The target is cytochrome c-type biogenesis protein H Ig-like domain-containing protein.

Target sequence (residues written without a prefix): MKRSAALAVALIAAASGACDWLTGDFRLTGTIEISPSLQARVPKTNSVLFIIAQNGGGVPVAVHRIVNPEFPATFKMSPEDLLVPGIRRRERLNVIALLNAHGNLGAPLPGDLEGRDEETVYPGDRGVRLRLNTAH

Starting antibody Fv (heavy chain H:, light chain L:, each numbered sequentially): VH: QVQLQQSGPRLVRPSQTLSLTCAISGDSINNIKDGWSWIRQSPSRGLEWLGRTYYFMKWSNDYAVSVKSRITVNPDTSRNQFTLQLNSVTPEDTALYYCAREKRKTGTIDIWGQGTLVTVSS VL: QSALTQPASVSGSPGQSITISCTGTSSDPLLMKFVSWYQQHPDKAPKVLLYEVSKRASGVSSRFSGSKSGNTASLTISGLQAEDQADYHCSSVTSNLLIVFGGGTKLTVL

Backbone model:
């Protein structure tokens, strides 16, 4: 009887801890479109599309790169894209798409295209949609 | 081959600032997957992680609670170096100081500097 | 009051296997997920042996292996050699993404 009660308590505690953190099972999928008004600004070659996930404090937690993307571009972020050991399962994420011709993640340069999600994104979401609608 | 070379004074008086420099060769300080850390070692406390600086779109810092009020870790991208400043030192800060490369995804310290023994005494 | 506890010392004879433990002492949900192990010879900087509990760093002998059960990670050294006499440190990551070290274990080869 006491062993069963202790086991139930341990399972509840372990489930709470394990369910709160994603390390090996982080996933995020979606599509990046480009505004018609910006289509002519897309480099034909030598471009890099970055998909960046940030937490609520603006800290980058994952980054995925697509070389010479075709639009609409589909993406899948996986554990290999994590920049940190893990994230909370219910972490609020902001997703940013950045298209440039130089491959750097520094301050934006003239000609860089950007898009941000308008809705809150959570780990595991599928069908995330972003549109490149800002030119730098 | 990545190497970390430390420099700085080995004797510091109490209440002064301990300053150390770490030069990086074979890698770039602004690699987004890396953090650049300071760790110290003393007989009484063993290895003690002090803090890091790291780059993703901007520079950020994280510091151990025990030293957070006194520590600054600064990058110098033009020289491919980073520094430790520890203010208001006491004899309790006497230790062997290491700079290090940290893999941010795993918290692993995969490259260590040679170590600098810093003595705080009058 | 380290978040990670190691035995102060262990010993073994050449050819034997020995195990060094690293036990998490808090309920931090990340604490025992990203355990690394370091070997440190006298007057030398530490050198990483294992990361992510059981993955060997480049160039590290397969005599070094890692495992975890519950809140305890273990470093096992098989076929003990005189050169294995050193200090061994574990580390992990907290949920605030800070790094913590265990107190270290002195291995004596008899």
């Amino acid at each position: 009887m006491k062993r069963s009660a202790a086991l139930a308590v341990a399972l509840i505690a372990a489930a709470s801890g394990a369910c709160d953190w994603l390390t090996g099972d982080f996933r995020l999928t979606g599509t990046i479109e480009i505004s018609p008004s910006l289509q002519a600004r897309v480099p034909k070659t030598n471009s890099v599309l970055f998909i960046i996930a940030q937490n609520g404090g603006g800290v980058p937690v994952a980054v995925h790169r697509i070389v010479n993307p075709e639009f609409p571009a589909t993406f899948k972020m996986s554990p290999e894209d994590l920049l940190v050991p893990g994230i909370r399962r219910r972490e609020r994420l902001n997703v940013i798409a950045l298209l440039n011709a130089h491959g750097n993640l520094g301050a934006p340069l003239p000609g860089d295209l950007e898009g941000r999600d308008e809705e809150t994104v959570y780990p595991g979401d599928r069908g995330v949609r972003l549109r490149l609608n800002t030119a730098h | 081959q990545v190497q970390l070379q430390q420099s700085g004074p080995r004797l510091v008086r109490p209440s002064q600032t301990l300053s150390l420099t770490c030069a990086i060769s074979g890698d770039s300080i602004n690699n987004i997957k890396d953090g650049w850390s300071w760790i110290r070692q003393s007989p009484s406390r063993g290895l003690e992680w002090l803090g890091r600086t790291y780059y993703f779109m901007k520079w950020s810092n994280d510091y151990a609670v025990s030293v957070k009020s006194r520590i600054t870790v600064n990058p110098d991208t033009s020289r491919n170096q980073f520094t430790l400043q520890l203010n208001s030192v006491t004899p309790e800060d006497t230790a062997l100081y290491y700079c290090a490369r940290e893999k941010r995804k795993t918290g692993t310290i995969d490259i260590w500097g040679q170590g600098t023994l810093v003595t705080v005494s009058s | 009051q380290s978040a990670l506890t190691q035995p102060a010392s262990v010993s073994g004879s050449p050819g034997q296997s020995i195990t060094i433990s690293c036990t998490g002492t808090s309920s931090d949900p990340l604490l025992m997920k990203f355990v690394s192990w370091y070997q440190q010879h006298p007057d030398k900087a530490p050198k990483v042996l294992l990361y992510e509990v059981s993955k060997r760093a480049s160039g590290v002998s397969s005599r070094f292996s890692g495992s975890k059960s519950g809140n305890t990670a273990s470093l096992t050294i098989s076929g003990l050699q005189a050169e294995d006499q050193a200090d061994y440190h574990c580390s992990s990551v907290t949920s605030n993404l800070l790094i913590v070290f265990g107190g270290g274990t002195k291995l004596t080869v008899l």

All structures and binding effects here are inferred from computer predictions rather than measured.

Q: The first round tries L:K33→L/L:F34→V in CDR-L1, where the lysine grazes T23 and the phenylalanine rests against T23 and P85. What is the predicted consequence for binding?

A: Improvement. L:L33 now packs against T23 and P85, while L:V34 keeps P85. The pose shifts, and L:L97 loses P85. Leucine probably suits the threonine methyl and proline ring better than a charged lysine does, though the swaps cannot be credited separately. This variant becomes the template, the best design so far and the base for further swaps.

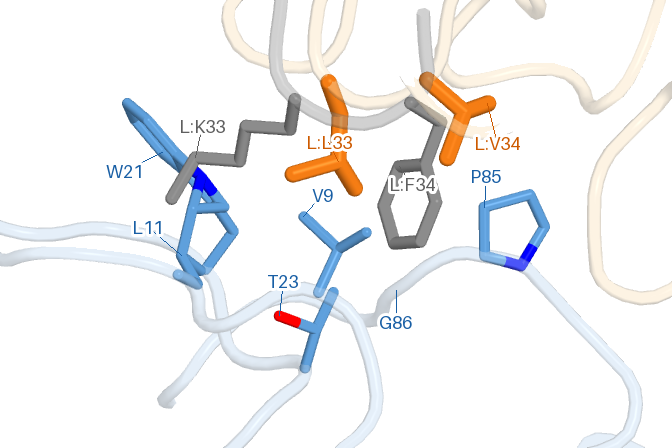
L:K33→L/L:F34→V near T23 and P85, with old side chains gray, new ones orange and target residues blue. The close-ups each come from a single predicted structure, whose polar contacts are dashed; a bond that most other predictions lack is treated as absent in the text.

Q: H:R104 in CDR-H3 lightly touches P60, L83, V84 and P85, and L:V34 sits against P85. Is H:R104→K/L:V34→N worth pursuing?

A: No, it is predicted to bind far worse, and the template stays. No reliable pose emerges, so contacts cannot explain the loss. Placing a polar amide beside P85 or giving up arginine's broad guanidinium group could each be costly.

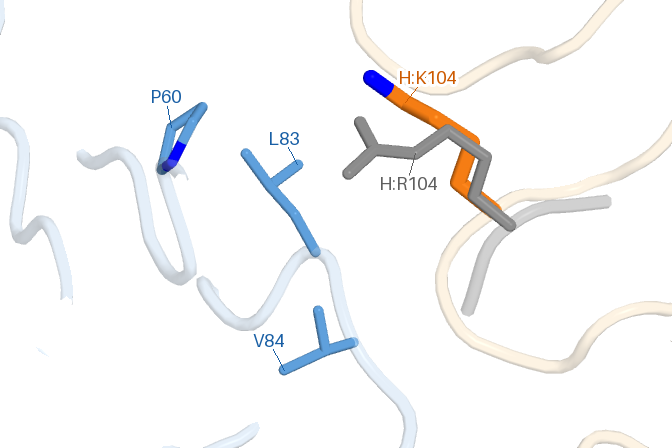
H:R104→K beside the target's P60, L83 and V84.

Q: L:P29 and L:L30 in CDR-L1 both lean on W21. Is L:P29→G/L:L30→F likely to gain or lose affinity?

A: A gain is predicted, and both swaps enter the template. L:F30 spans W21, P85 and G86, while L:G29 only brushes W21. The aromatic ring's wider reach, perhaps helped by a more flexible loop, seems to outweigh H:M57 leaving L105 and L:L33 leaving P85.

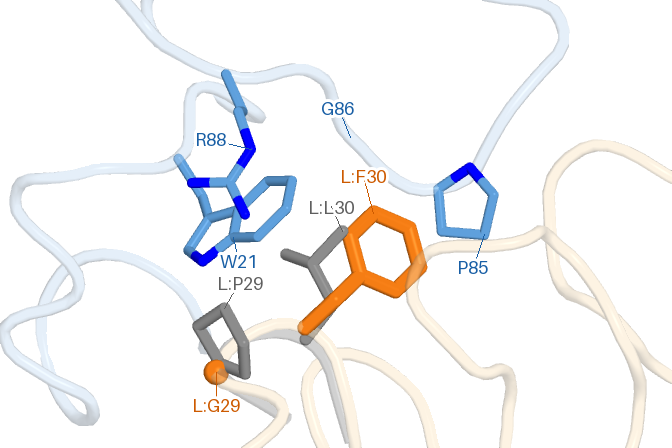
L:P29→G/L:L30→F with the target's W21, P85 and G86.

Q: The next round is H:F56→Y/L:Y51→F/L:R56→G. H:F56 in CDR-H2 nestles among I52, P60, V63, L83 and L105, while neither light-chain residue holds a steady contact. Which word describes the expected effect on binding?

A: Decline. H:Y56 hydrogen-bonds to Q54 but loses L83, and H:K105 loses its bond to the P79 backbone. New packing by H:I32, H:M57 and H:R104 does not compensate. The added hydroxyl plausibly unsettles the ring in its hydrophobic patch, and the template is kept.

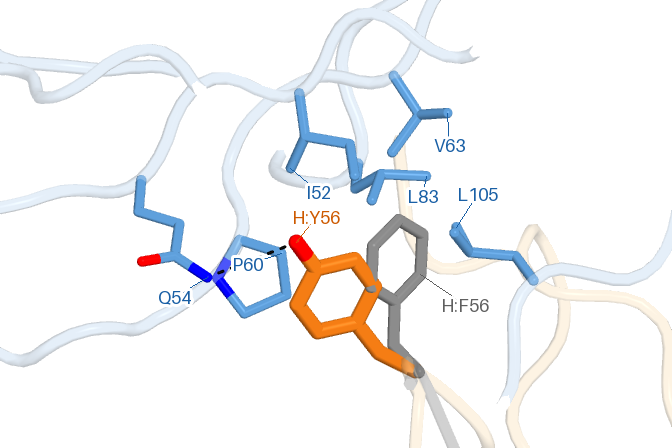
H:F56→Y among the target's I52, Q54, P60, V63, L83 and L105.

Q: L:L33 now just reaches T23, and L:L97 in CDR-L3 packs against V84. Does L:L33→Y/L:L97→I merit pursuing?

A: No, modelled binding is weaker, so both swaps are dropped. L:Y33 packs against T23 and hydrogen-bonds to it, and H:M57 regains L105, but L:I97 finds no lasting contact. Losing the nonpolar cover over V84 may cost more than the hydrogen bond returns.

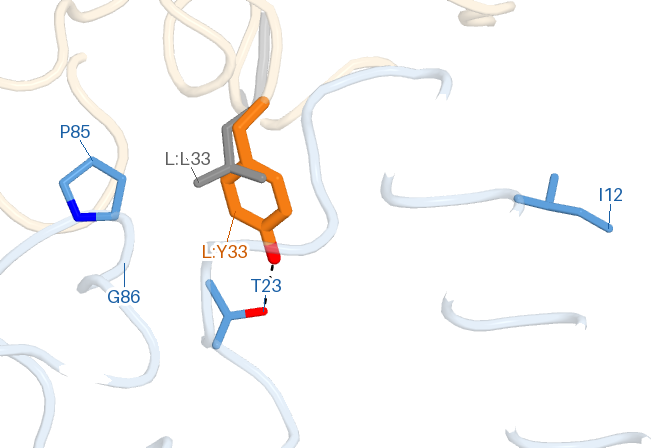
L:L33→Y near the target's T23, P85 and G86.

Q: H:I32 in CDR-H1 touches L105, while H:Y55 in CDR-H2 hydrogen-bonds to the L105 backbone and lies against G106. Would H:I32→V/H:Y55→R gain or lose affinity?

A: It is expected to lose a great deal, and the template stands. H:V32 still touches L105 and H:R55 keeps the backbone bond, but the G106 packing disappears, the pose moves and H:K105 loses its bond to P79. A flat ring may fit against glycine better than a flexible, charged chain does.

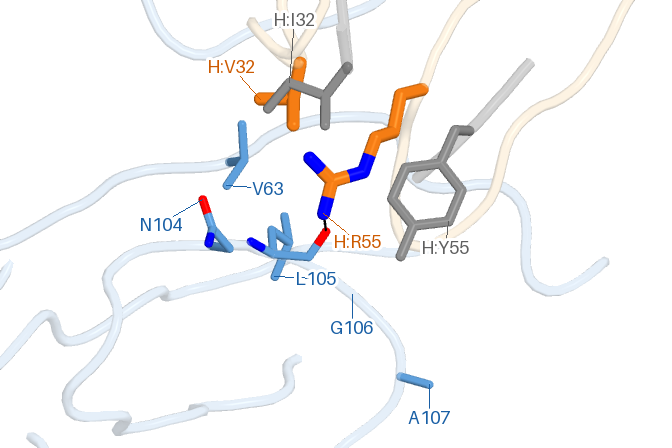
H:I32→V/H:Y55→R by the target's V63, L105, G106 and A107.

Q: L:R56→D/L:S58→R changes two CDR-L2 residues that have no stable contact with the target. What effect on binding is predicted?

A: None. Neither new residue engages the target, which probably explains why the charge changes matter so little. H:M57 picks up L105 without evident benefit, and the swaps are not carried forward.

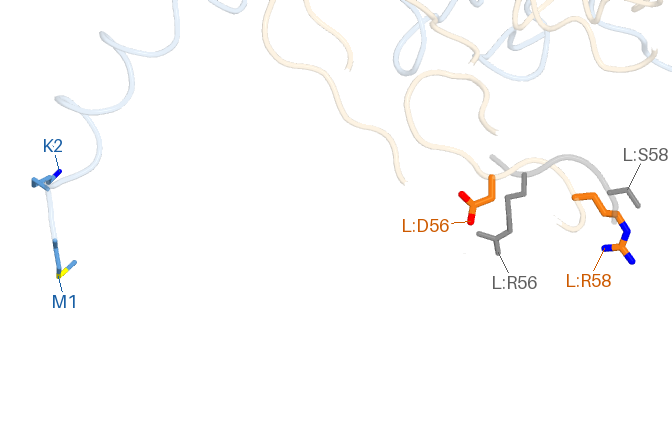
L:R56→D/L:S58→R with the target's M1 and K2.

Q: L:F30 covers W21, P85 and G86, L:L33 skims T23, and L:K55 in CDR-L2 has no steady partner. Is L:F30→M/L:L33→N/L:K55→M worth taking further?

A: No, it is computed to bind worse, so the template remains. In a shifted pose, L:M30 loses hold of the target and H:Y55 leaves G106, although L:N33 hydrogen-bonds to T23, L:L31 meets W21 and H:M57 meets L105. Again, a new bond to T23 seems not to repay lost packing, but no single swap can be blamed.

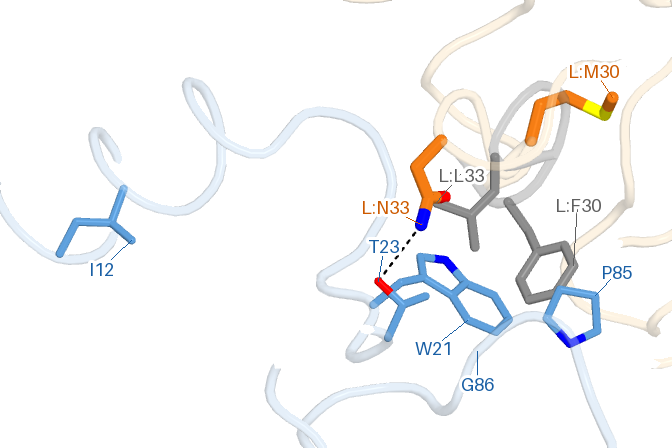
L:F30→M/L:L33→N near the target's W21, T23, P85 and G86.

Q: H:K105 in CDR-H3 hydrogen-bonds to the P79 backbone and lies along L82, while L:G29 hardly reaches W21. Which way is affinity likely to move with H:K105→I/L:G29→Y?

A: Sharply down, according to the prediction, and the variant is set aside. Its pose is too uncertain to read. Isoleucine's side chain cannot donate lysine's hydrogen bond, and tyrosine may crowd the glycine site, so either could contribute.

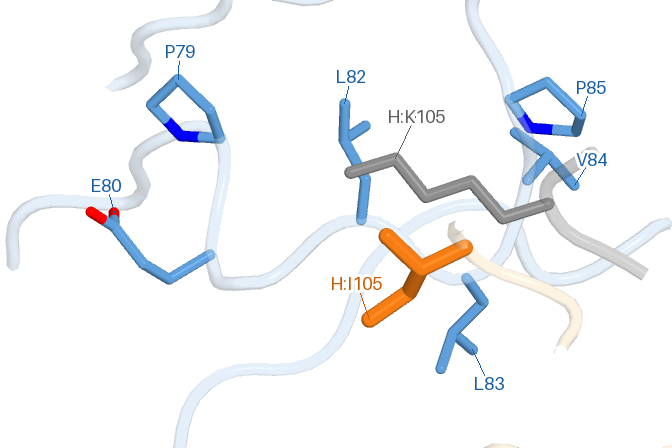
H:K105→I beside the target's P79, E80, L82 and L83.

Q: In the template, H:F56 fills the hydrophobic patch around I52 and P60, H:M57 touches L98, and L:K55 makes no consistent contact. What verdict sums up the predicted effect of H:F56→E/H:M57→H/L:K55→V on binding?

A: Decline. It is a large one, and the template is unchanged. With no dependable pose, the reason is a guess from chemistry: burying glutamate's charge among nonpolar side chains is expensive, and histidine adds polarity next door.

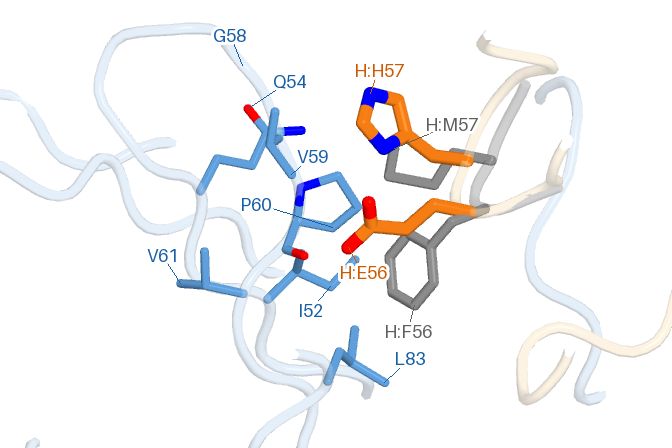
H:F56→E/H:M57→H laid onto the template's pose, near the target's I52, P60 and L83.

Q: L:F30→M/L:Y51→D replaces the ring over W21, P85 and G86, along with a framework tyrosine that has no steady target contact. Is it worth pursuing?

A: Not for binding, which is predicted to stay about the same, so the template holds. L:M30 loses G86 but this time keeps W21 and P85, and L:D51 makes no lasting contact. Methionine thus appears tolerable, suggesting that the earlier L:F30→M/L:L33→N/L:K55→M decline involved its companions, most plausibly the asparagine.

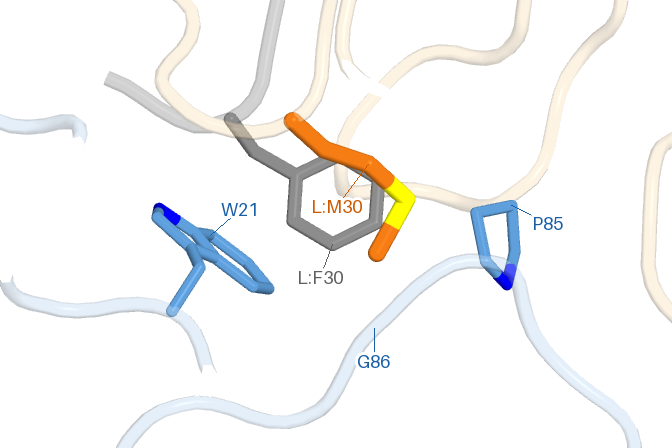
L:F30→M with the target's W21, P85 and G86.

Q: H:F56→W/L:F30→W enlarges both the ring in the I52 patch and the ring over W21, P85 and G86. Should affinity rise or fall?

A: It is predicted to fall steeply, and neither swap is kept. H:W56 retains the same partners, L:W30 trades G86 for V84, H:I32 gains V63 and L:L97 loses V84. These contacts do not explain so large a drop, though strain from the bulkier rings is possible.

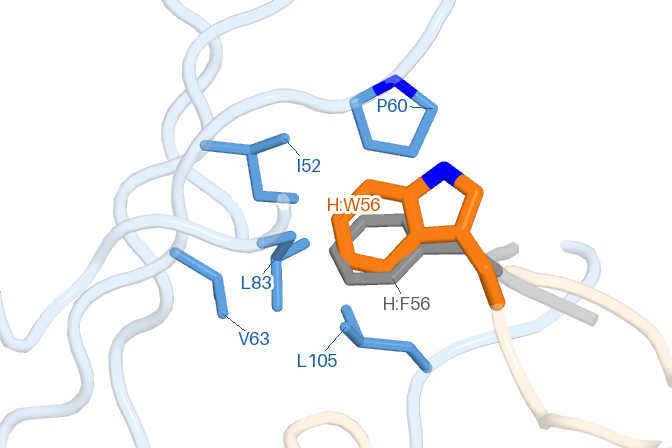
H:F56→W among the target's I52, P60, V63, L83 and L105.

Q: L:F30→R/L:L33→N/L:V34→L alters the phenylalanine on W21, P85 and G86, the leucine grazing T23 and the valine on P85. What is the computed consequence for binding?

A: Decline. The loss is large, and the template stays. L:R30 packs against W21 and bonds to the C19 and W21 backbones, but lies near the likewise positive R89. L:L34 keeps P85, yet the pose shifts, L:N33 loses contact and H:K105 leaves L82. Repulsion and lost packing may outweigh the new W21 contacts from L:L31 and L:L97.

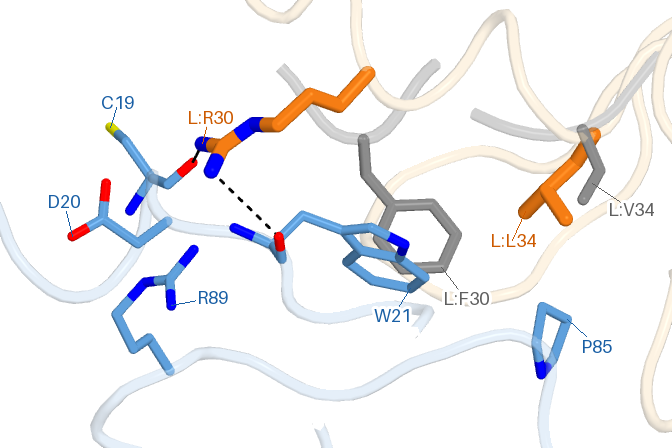
L:F30→R/L:V34→L near the target's C19, W21, P85 and R89, with the template laid onto the new pose.

Q: H:K33 in CDR-H1 and H:T106 in CDR-H3 lack steady contacts, while L:L97 rests on V84. Is H:K33→L/H:T106→S/L:L97→Y worth pursuing?

A: Yes, it is predicted to bind better and becomes the template. L:Y97 packs against V59, V84 and P85 and hydrogen-bonds to the G86 backbone. H:L33 brushes L83, H:S106 has no steady partner, and H:R104 gains a bond to the P60 backbone. Tyrosine's mix of broad packing and hydrogen bonding is a plausible reason, although no variant isolates it.

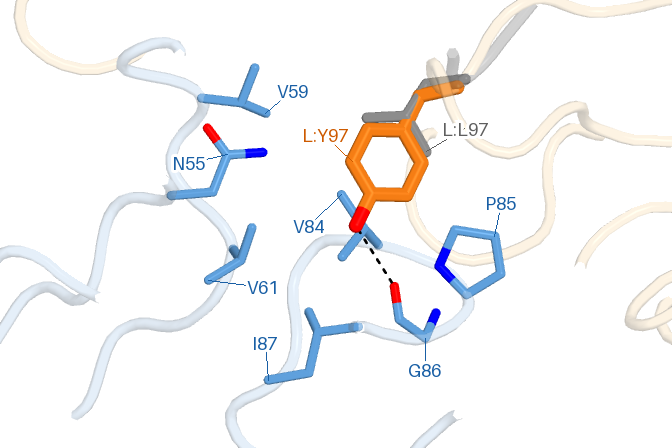
L:L97→Y beside the target's V59, V84, P85 and G86.

Q: H:F56 still contacts I52, P60, V63, L83 and L105, and L:V93 in CDR-L3 touches P85. Is H:F56→N/L:V93→I likely to gain or lose affinity?

A: A large loss is expected, so the template is retained. H:N56 keeps only P60, whereas L:I93 still meets P85 and H:Y55 gains packing against L105. The small, polar asparagine probably leaves the hydrophobic patch underfilled.

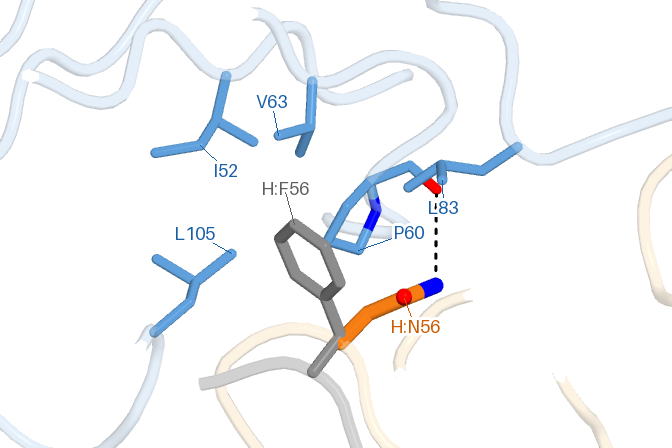
H:F56→N among the target's I52, P60, V63, L83 and L105.

The best design overall carries H:K33→L/H:T106→S/L:P29→G/L:L30→F/L:K33→L/L:F34→V/L:L97→Y. It is predicted to bind far better than the starting antibody, with a confidently modelled interface.

Final sequence: VH: QVQLQQSGPRLVRPSQTLSLTCAISGDSINNILDGWSWIRQSPSRGLEWLGRTYYFMKWSNDYAVSVKSRITVNPDTSRNQFTLQLNSVTPEDTALYYCAREKRKSGTIDIWGQGTLVTVSS VL: QSALTQPASVSGSPGQSITISCTGTSSDGFLMLVVSWYQQHPDKAPKVLLYEVSKRASGVSSRFSGSKSGNTASLTISGLQAEDQADYHCSSVTSNYLIVFGGGTKLTVL

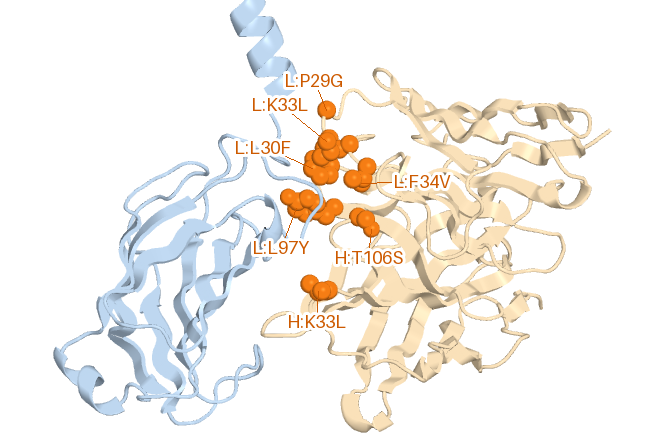
The whole final complex, with the target pale blue, the binder pale orange and side chains that differ from the start as orange spheres.

The predictions favor a binder that covers two largely nonpolar areas and hydrogen-bonds to the nearby backbone. At the patch formed by I52, P60, V63, L83 and L105, they favor phenylalanine at H:56. Every variant with tyrosine, tryptophan, glutamate or asparagine there fares worse, though each includes other swaps. Around it, the aromatic H:Y54 and H:Y55 cover P60 and G106, and the nonpolar H:M57 meets I52 and L98. H:Y55, H:R104 and H:K105 bond to the backbone at A107, P60 and P79 respectively, and appear best left alone.

Around W21, T23 and V84 to G86, the predictions favor phenylalanine or perhaps methionine at L:30, leucine at L:33, compact valines at L:34 and L:93, and tyrosine at L:97. They argue against small polar residues at L:33 and L:34, positive charge near R89, enlarging both phenylalanines to tryptophan, and giving up established packing for a new hydrogen bond.